# Substitutions in a minibinder against a Zf-RVT domain protein

A tryptophan on one of the target's helices sat where two helices of the starting binder converged, its broad ring touched by a phenylalanine, a proline and a leucine. The rest of the site was largely helical and nonpolar, bordered by charged side chains. The target was a Zf-RVT domain-containing protein from Cephalotus follicularis, possibly a single domain of it, and the binder had 86 residues.

Target sequence: MVWREVLLMCNIVRPLLSWAEEVLWMSTHARGSAFHHTVRRLAFAATVYHLWMERNRRCFMNAFLPCQEIIRLVKQDVCGKLASGNSYPSCDRYHSLCVNWGVPLVEVN

Starting binder: SNEVFGPFGEPLDQLEPIFPALFTRDYSGEEALEIIKDEARKMSYEELKVLKAPLFLFKALLIAIHGGRVDIDEAMDFIAELMRQQ

The two are predicted to dock like this:
């Protein structure tokens, strides 16, 4: 399950919800400029995109990717967007999140 | 099969009958935007009003994945203008 693994990579442990409830959850729990909120928003959007691409792949290419490969593509996009945005965390509390997404850690002086 | 999509299968199912051309081959973001605009020109005010939730999905897609080019904002502005004209 792609979304379950993405949520785990965001350090979110909860049951999957309906689409409408997932949108509401993100609207209330991924709000603001804090690093973990930015990761959550990017992860949600990347998941939507790659699942759209997977549906198209199945429909017109008669092919599919394993869930692990879809998750890898999501991770690649989120990591790339974070790096290009110069949004490096300066706090040890984000260490687990940076490891999950492959984002460089920044030391605090 | 459908387990891979989880809760995200529903919004994709909702988009397909509205924008069937988006679900027939691989498109660039620019191609997808033009398809959205072409279909929106054909819609009534009430249809355009319902469209906002599916377009939110595409706004999130384009902002996050293709490096900040926000063609979905252009589509949302286009649809808002069509609604103002009615």
């Amino acid at each position: 399950m792609v979304w379950r693994e993405v949520l785990l990579m965001c350090n979110i442990v909860r049951p999957l919800l309906s689409w409408a409830e997932e949108v509401l959850w993100m609207s209330t729990h991924a709000r603001g400029s804090a690093f973990h909120h930015t990761v959550r928003r990017l992860a949600f959007a990347a998941t939507v995109y790659h699942l759209w691409m997977e549906r198209n792949r199945r429909c017109f290419m008669n092919a599919f990717l394993p869930c692990q490969e879809i998750i890898r593509l999501v991770k690649q996009d989120v990591c790339g967007k974070l790096a290009s945005g110069n949004s490096y965390p300066s706090c040890d509390r984000y260490h687990s999140l940076c490891v999950n997404w492959g984002v460089p850690l920044v030391e605090v002086n | 099969s459908n387990e891979v999509f989880g809760p995200f299968g529903e919004p994709l199912d909702q988009l397909e009958p509205i924008f069937p051309a988006l679900f027939t081959r691989d498109y660039s973001g620019e191609e997808a935007l033009e398809i959205i605009k072409d279909e929106a020109r054909k819609m009534s005010y009430e249809e355009l009003k319902v469209l906002k939730a599916p377009l939110f999905l595409f706004k999130a897609l384009l902002i996050a994945i293709h490096g900040g080019r926000v063609d979905i904002d252009e589509a949302m502005d286009f649809i808002a203008e069509l609604m103002r004209q009615q």

That tryptophan was target Trp19. Binder Phe8, in helix 1, lay against it, while helix 4 covered target Ala45, Val48 and Tyr49, and binder Asp13 and Glu16 formed salt bridges with target Arg55.

All structures and binding changes described here were predicted by computation, not observed in experiments. Each design was made from, and compared with, the best one so far, called the reference.

## Tyrosine in place of Phe8

Tyrosine in place of binder Phe8 was predicted to impair binding severely. Phenylalanine had nestled among target Trp3, Trp19, Phe44, Thr47 and Leu51, whereas the variant could not be placed reliably. The added hydroxyl probably found neither room nor a hydrogen-bond partner in this mostly nonpolar pocket.

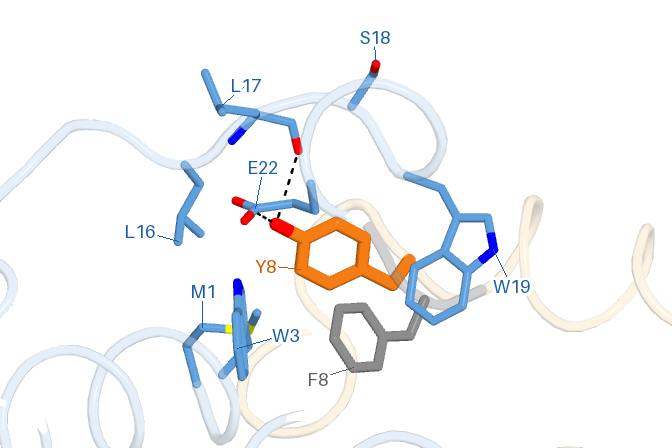
Tyrosine (orange) in place of binder Phe8 (gray), with target residues in blue, including Trp3, Trp19 and Glu22. Only one of the repeated predictions is pictured each time, with dashes for its possible hydrogen bonds; the discussion ignores those that don't recur across predictions.

## Glutamate in place of Phe5

With glutamate in place of Phe5, the binder was predicted to bind worse. This loop residue had rested on target Leu51, Glu54, Arg55 and Arg58. Long charged side chains also offer hydrocarbon surface, which a ring may cover better than a carboxylate, although the variant's pose was too uncertain to confirm this.

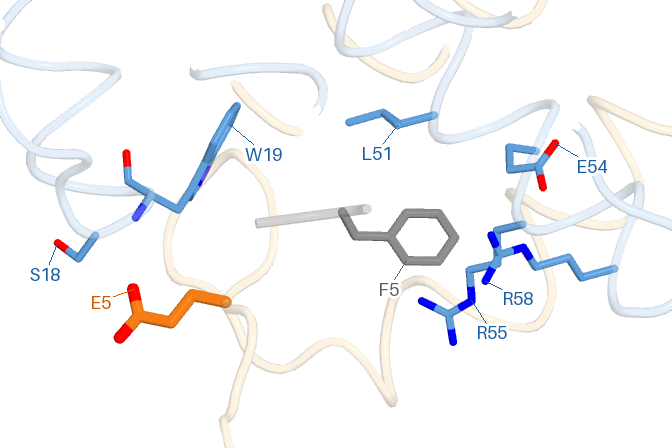
Glutamate in place of binder Phe5, overlaid on the reference pose near target Leu51, Glu54, Arg55 and Arg58.

## Valine in place of Arg25

Valine in place of binder Arg25 greatly reduced predicted binding. The arginine, in a loop, had only grazed target Asn56 and Phe60, and the variant had no dependable pose. Such light contacts did not explain so large a loss.

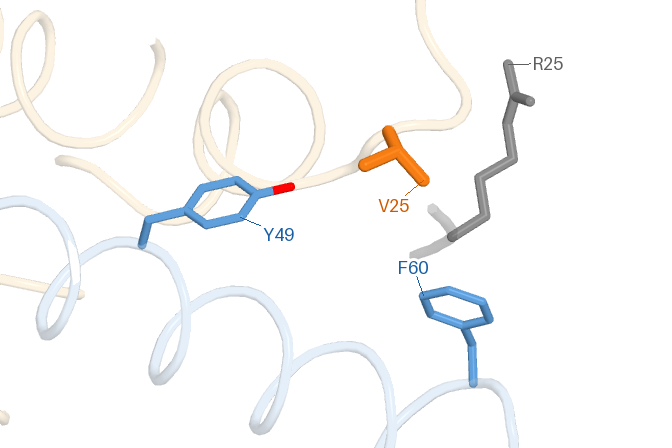
Valine in place of binder Arg25, overlaid on the reference pose near target Tyr49 and Phe60.

## Glutamate in place of Asp13

The design with glutamate in place of Asp13 outperformed the reference in silico. Aspartate, in helix 1, had formed a salt bridge with target Arg55, yet the longer glutamate hardly touched it. The pose shifted: binder Glu3 gained a backbone-to-backbone hydrogen bond with target Met1, and binder Phe19 settled onto target Val48 and Trp52, while binder Pro7 and Leu12 left target Glu22 and Arg55, respectively. The gain plausibly came from this reseating. Glu13 was carried forward.

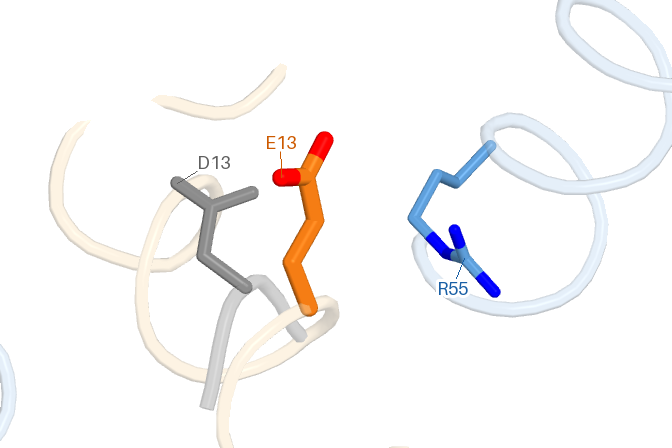
Glutamate in place of binder Asp13, beside target Arg55.

## Tyrosine in place of Leu61

On the Glu13 reference, tyrosine in place of Leu61 was predicted to impair binding greatly. Leucine, in helix 4, had lain on target Ala45 and Ala46, and no trustworthy pose emerged for the variant. The larger ring may not have fitted as the binder was then seated.

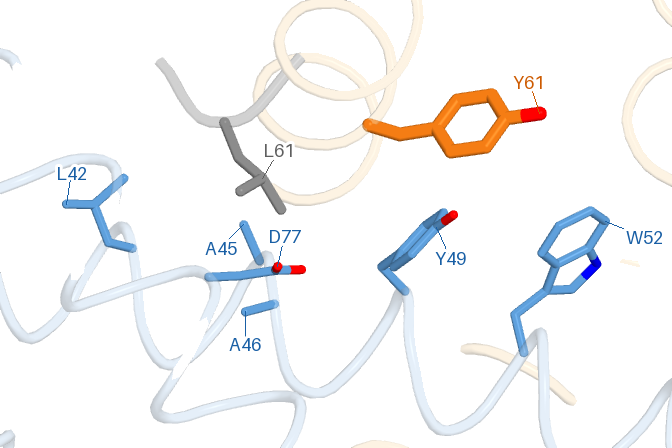
Tyrosine in place of binder Leu61, overlaid on the reference pose near target Ala45, Ala46, Tyr49 and Asp77.

## Leucine in place of Pro54

Leucine in place of binder Pro54 greatly improved predicted binding. Proline had touched target Trp19 and Val23; leucine kept both and reached Phe44. Elsewhere, binder Leu15, Val50 and Phe56 gained contacts with target Trp19, Leu24 and Ser27, respectively. Leucine offers more nonpolar surface and has the backbone amide hydrogen that proline lacks, so it may have both filled a gap and steadied helix 4. Leu54 joined Glu13 in the reference.

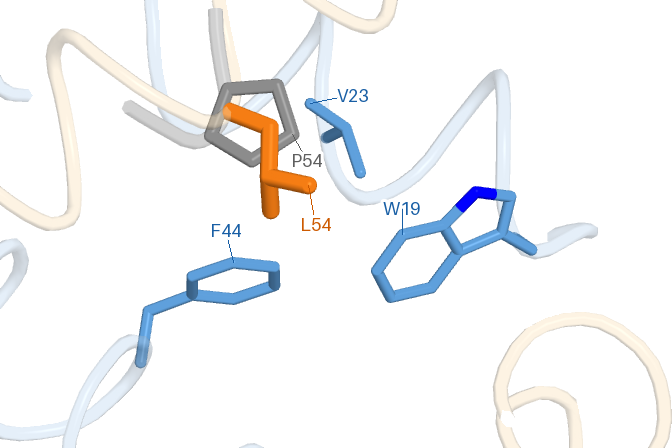
Leucine in place of binder Pro54, with target Trp19, Val23 and Phe44.

## Glutamate in place of Phe5, with Glu13 and Leu54

Glutamate in place of Phe5, repeated on the new reference, again reduced predicted binding. This time it formed a salt bridge with target Arg55, replacing the ring's packing across Leu51, Glu54, Arg55 and Arg58. A charge pair was apparently a poor exchange for that broad coverage.

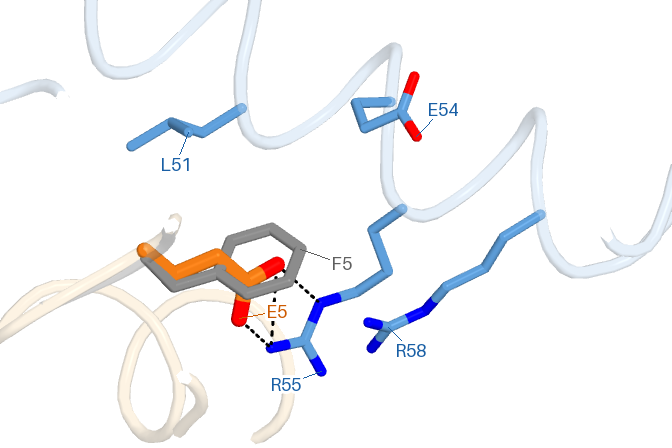
Glutamate in place of binder Phe5, with target Leu51, Glu54, Arg55 and Arg58.

## Glutamine in place of Pro11

Glutamine in place of binder Pro11 left predicted binding essentially unchanged. Either side chain leaned on target Trp19 from helix 1, and the loss of binder Phe23's contact with target Val48 carried no evident cost. Replacing a proline was thus no automatic gain, and Pro11 stayed.

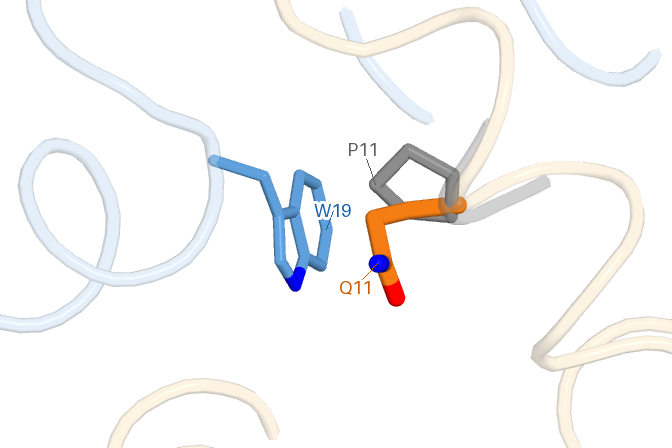
Glutamine in place of binder Pro11, beside target Trp19.

## Aspartate in place of Glu13

With aspartate back in place of Glu13, the design was predicted to bind about equally well. Simple packing against target Arg55 became a salt bridge again. Glutamate's earlier advantage seemed to depend on context, fading once Leu54 was present. The reference kept Glu13.

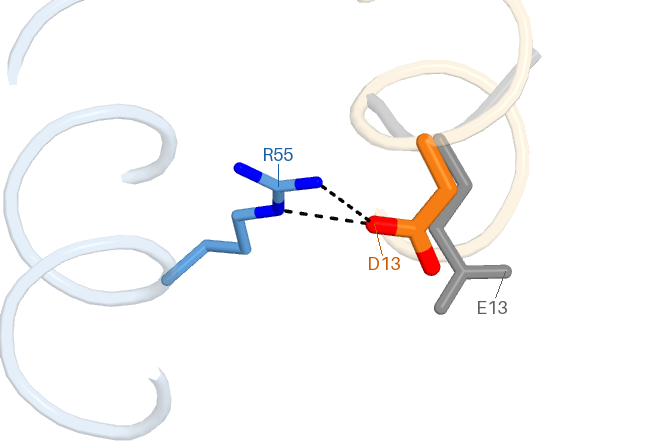
Aspartate in place of binder Glu13, beside target Arg55.

## Phenylalanine in place of Leu57

The design with phenylalanine in place of Leu57 underperformed by a wide margin in silico. Leucine, in helix 4, had contacted target Val23, Met26, Ser27, Arg41 and Phe44, and the ring kept all but Val23. Binder Phe56, Phe58 and Ile65 also lost touch with target Ser27, Phe44 and Tyr49, respectively. Losses spread along the helix suggested that the bulky ring pried it away.

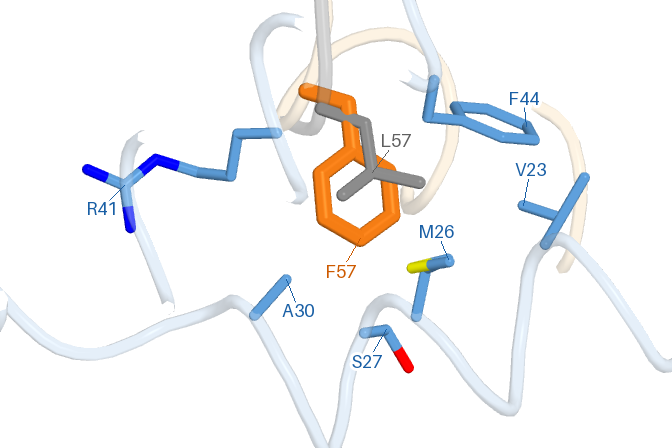
Phenylalanine in place of binder Leu57, with target Val23, Met26, Ser27, Arg41 and Phe44.

## Valine in place of Phe8

Valine in place of binder Phe8 was predicted to impair binding. It retained target Trp3, Val48 and Leu51 but gave up Trp19, Glu22, Phe44 and Thr47. Binder Pro7 picked up target Leu16, while binder Phe23 lost target Val48. Though nonpolar, valine was probably too short to fill the pocket.

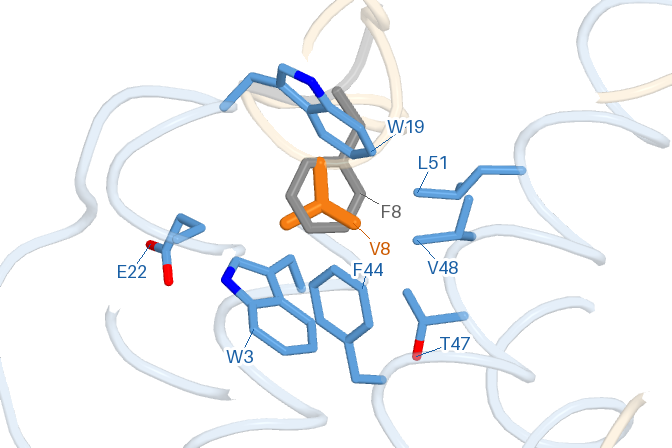
Valine in place of binder Phe8, with target residues including Trp3, Trp19, Phe44 and Leu51.

## Aspartate in place of Leu57

With aspartate in place of binder Leu57, predicted binding was roughly unchanged. Aspartate still touched target Met26, Ser27 and Phe44, lost Val23 and Arg41, and hydrogen-bonded to the backbone of Ser27. Binder Leu54 also slipped off target Phe44. The new bond may have offset the lost packing, and the position appeared more sensitive to bulk than to polarity. Leu57 was retained.

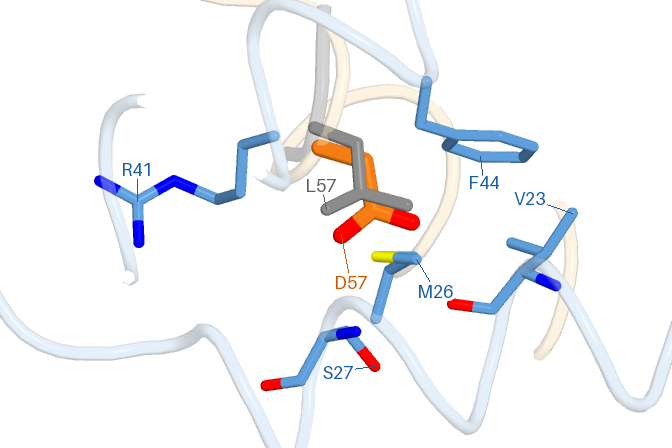
Aspartate in place of binder Leu57, with target Val23, Met26, Ser27, Arg41 and Phe44.

## Valine in place of Leu61

Valine in place of binder Leu61 made little difference to predicted binding. It kept target Ala45 and traded Ala46 for Leu42. Binder Ile65 moved from target Tyr49 to Lys81, while binder His66 met target Tyr49 and hydrogen-bonded to target Asp77. These exchanges apparently balanced out, and the reference stood.

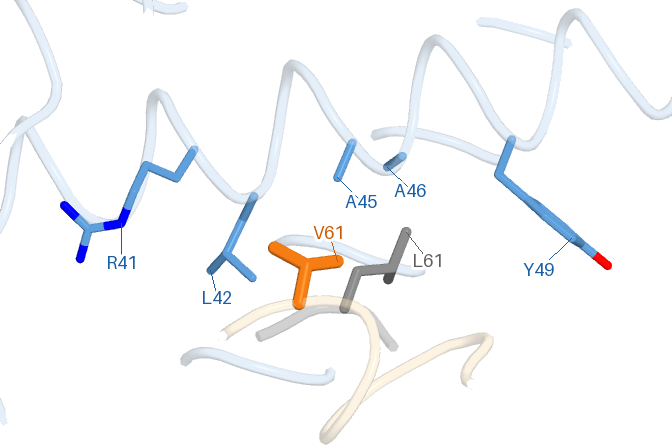
Valine in place of binder Leu61, with target Leu42, Ala45, Ala46 and Tyr49.

## Arginine in place of Phe56

A binder with arginine in place of Phe56 was predicted to bind worse. The ring, on helix 4, had lain against target Ser27, Arg31 and Arg41. Arginine gave up that packing and brought its positive charge near target Arg31, so repulsion probably added to the cost.

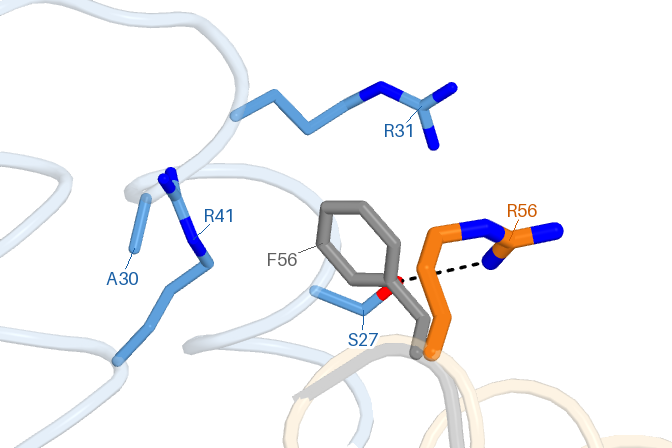
Arginine in place of binder Phe56, with target Ser27, Ala30, Arg31 and Arg41.

## Threonine in place of Val50

Threonine in place of binder Val50 performed on a par with the reference in silico. This helix 4 position kept target Ala20 and Val23 but lost Leu24. Threonine shares valine's branched shape, which seemed sufficient here. Val50 remained.

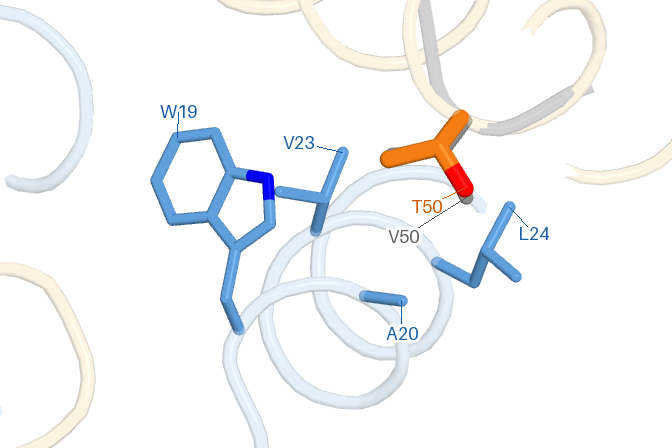
Threonine in place of binder Val50, with target Trp19, Ala20, Val23 and Leu24.

## Serine in place of Phe8

Serine in place of binder Phe8 reduced predicted binding. Where the ring had filled the pocket, the small polar side chain made no lasting contact. Binder Phe5 left target Glu54, Arg55 and Arg58 for Trp19 and Val48, apparently patching the vacancy at the expense of its own site.

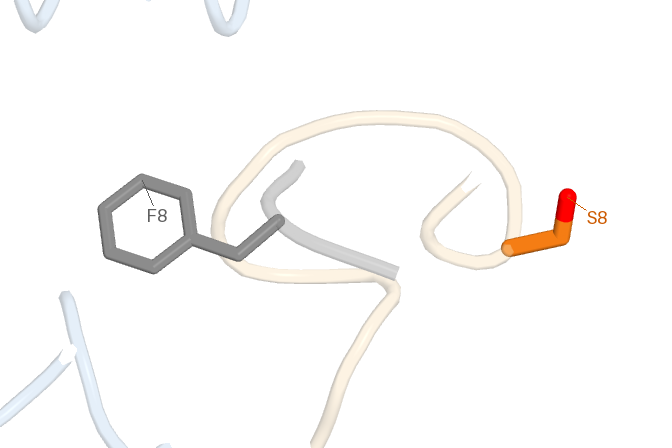
Serine in place of binder Phe8, with the reference binder overlaid on the new pose.

## Tyrosine in place of Leu61, with Leu54

Tyrosine in place of Leu61, now on the reference containing Leu54, was predicted to improve binding. Leucine had reached only target Ala45 and Ala46. Tyrosine lay over these small residues, extended to target Leu42, Tyr49, Asp77 and Lys81, and hydrogen-bonded to Asp77, although binder Ile65 lost target Tyr49. A ring with a polar tip seemed well suited to a nonpolar floor with a charged rim.

The earlier Tyr61 design, which fared far worse than its reference, differed only in having Pro54. Leu54 therefore probably positioned helix 4 so that the ring could fit. Tyr61 was carried forward.

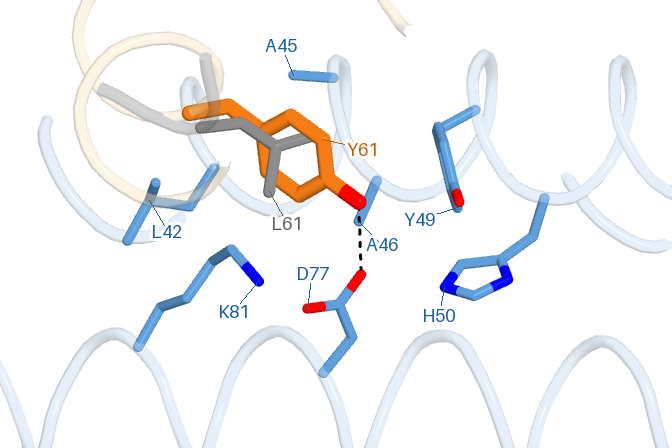
Tyrosine in place of binder Leu61, with target Leu42, Ala45, Ala46, Tyr49, Asp77 and Lys81.

## Histidine in place of Phe8

The design with histidine in place of Phe8 underperformed the Tyr61 reference in silico. Histidine held none of phenylalanine's contacts steadily, and binder Phe5 again abandoned target Glu54, Arg55 and Arg58, this time for Trp3, Trp19 and Phe44. Although aromatic, histidine was probably too polar for the pocket.

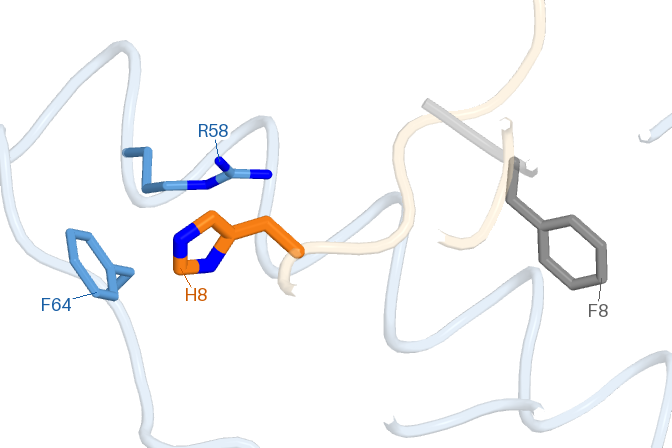
Histidine in place of binder Phe8, with the reference binder overlaid on the new pose near target Arg58 and Phe64.

## The resulting binder

The best design combined Glu13, Leu54 and Tyr61. It was predicted to bind far better than the start, with a confidently modelled interface.

Final binder: SNEVFGPFGEPLEQLEPIFPALFTRDYSGEEALEIIKDEARKMSYEELKVLKALLFLFKAYLIAIHGGRVDIDEAMDFIAELMRQQ

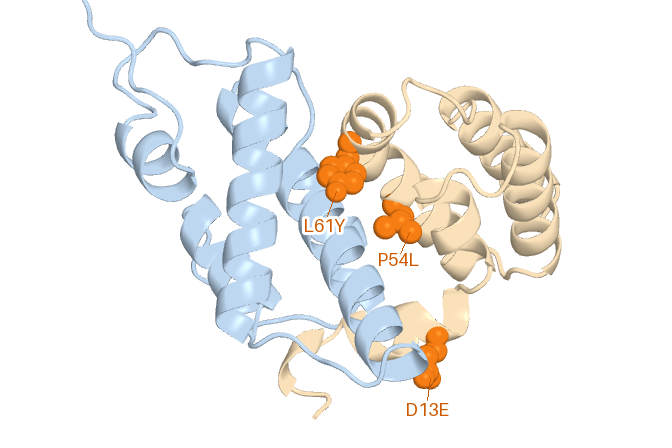
The final complex, with the target pale blue, the binder pale orange and the substituted side chains as orange spheres.

## What the predictions favored

The predictions favored phenylalanine at binder position 8, filling the pocket around target Trp19 and Phe44; every smaller or more polar replacement tried did worse. They also favored phenylalanine at positions 5 and 56, lying along target arginines, over glutamate and arginine, respectively. On helix 4, they preferred leucine at 54 and, with that leucine present, tyrosine at 61 reaching target Asp77.

There was latitude elsewhere: position 11 accepted glutamine, 50 threonine, 57 aspartate, and 13 either acidic residue once Leu54 was in place. The predictions argued against proline at 54, a bulky ring at 57, positive charge beside target Arg31 and, for reasons the contacts left open, valine in place of binder Arg25.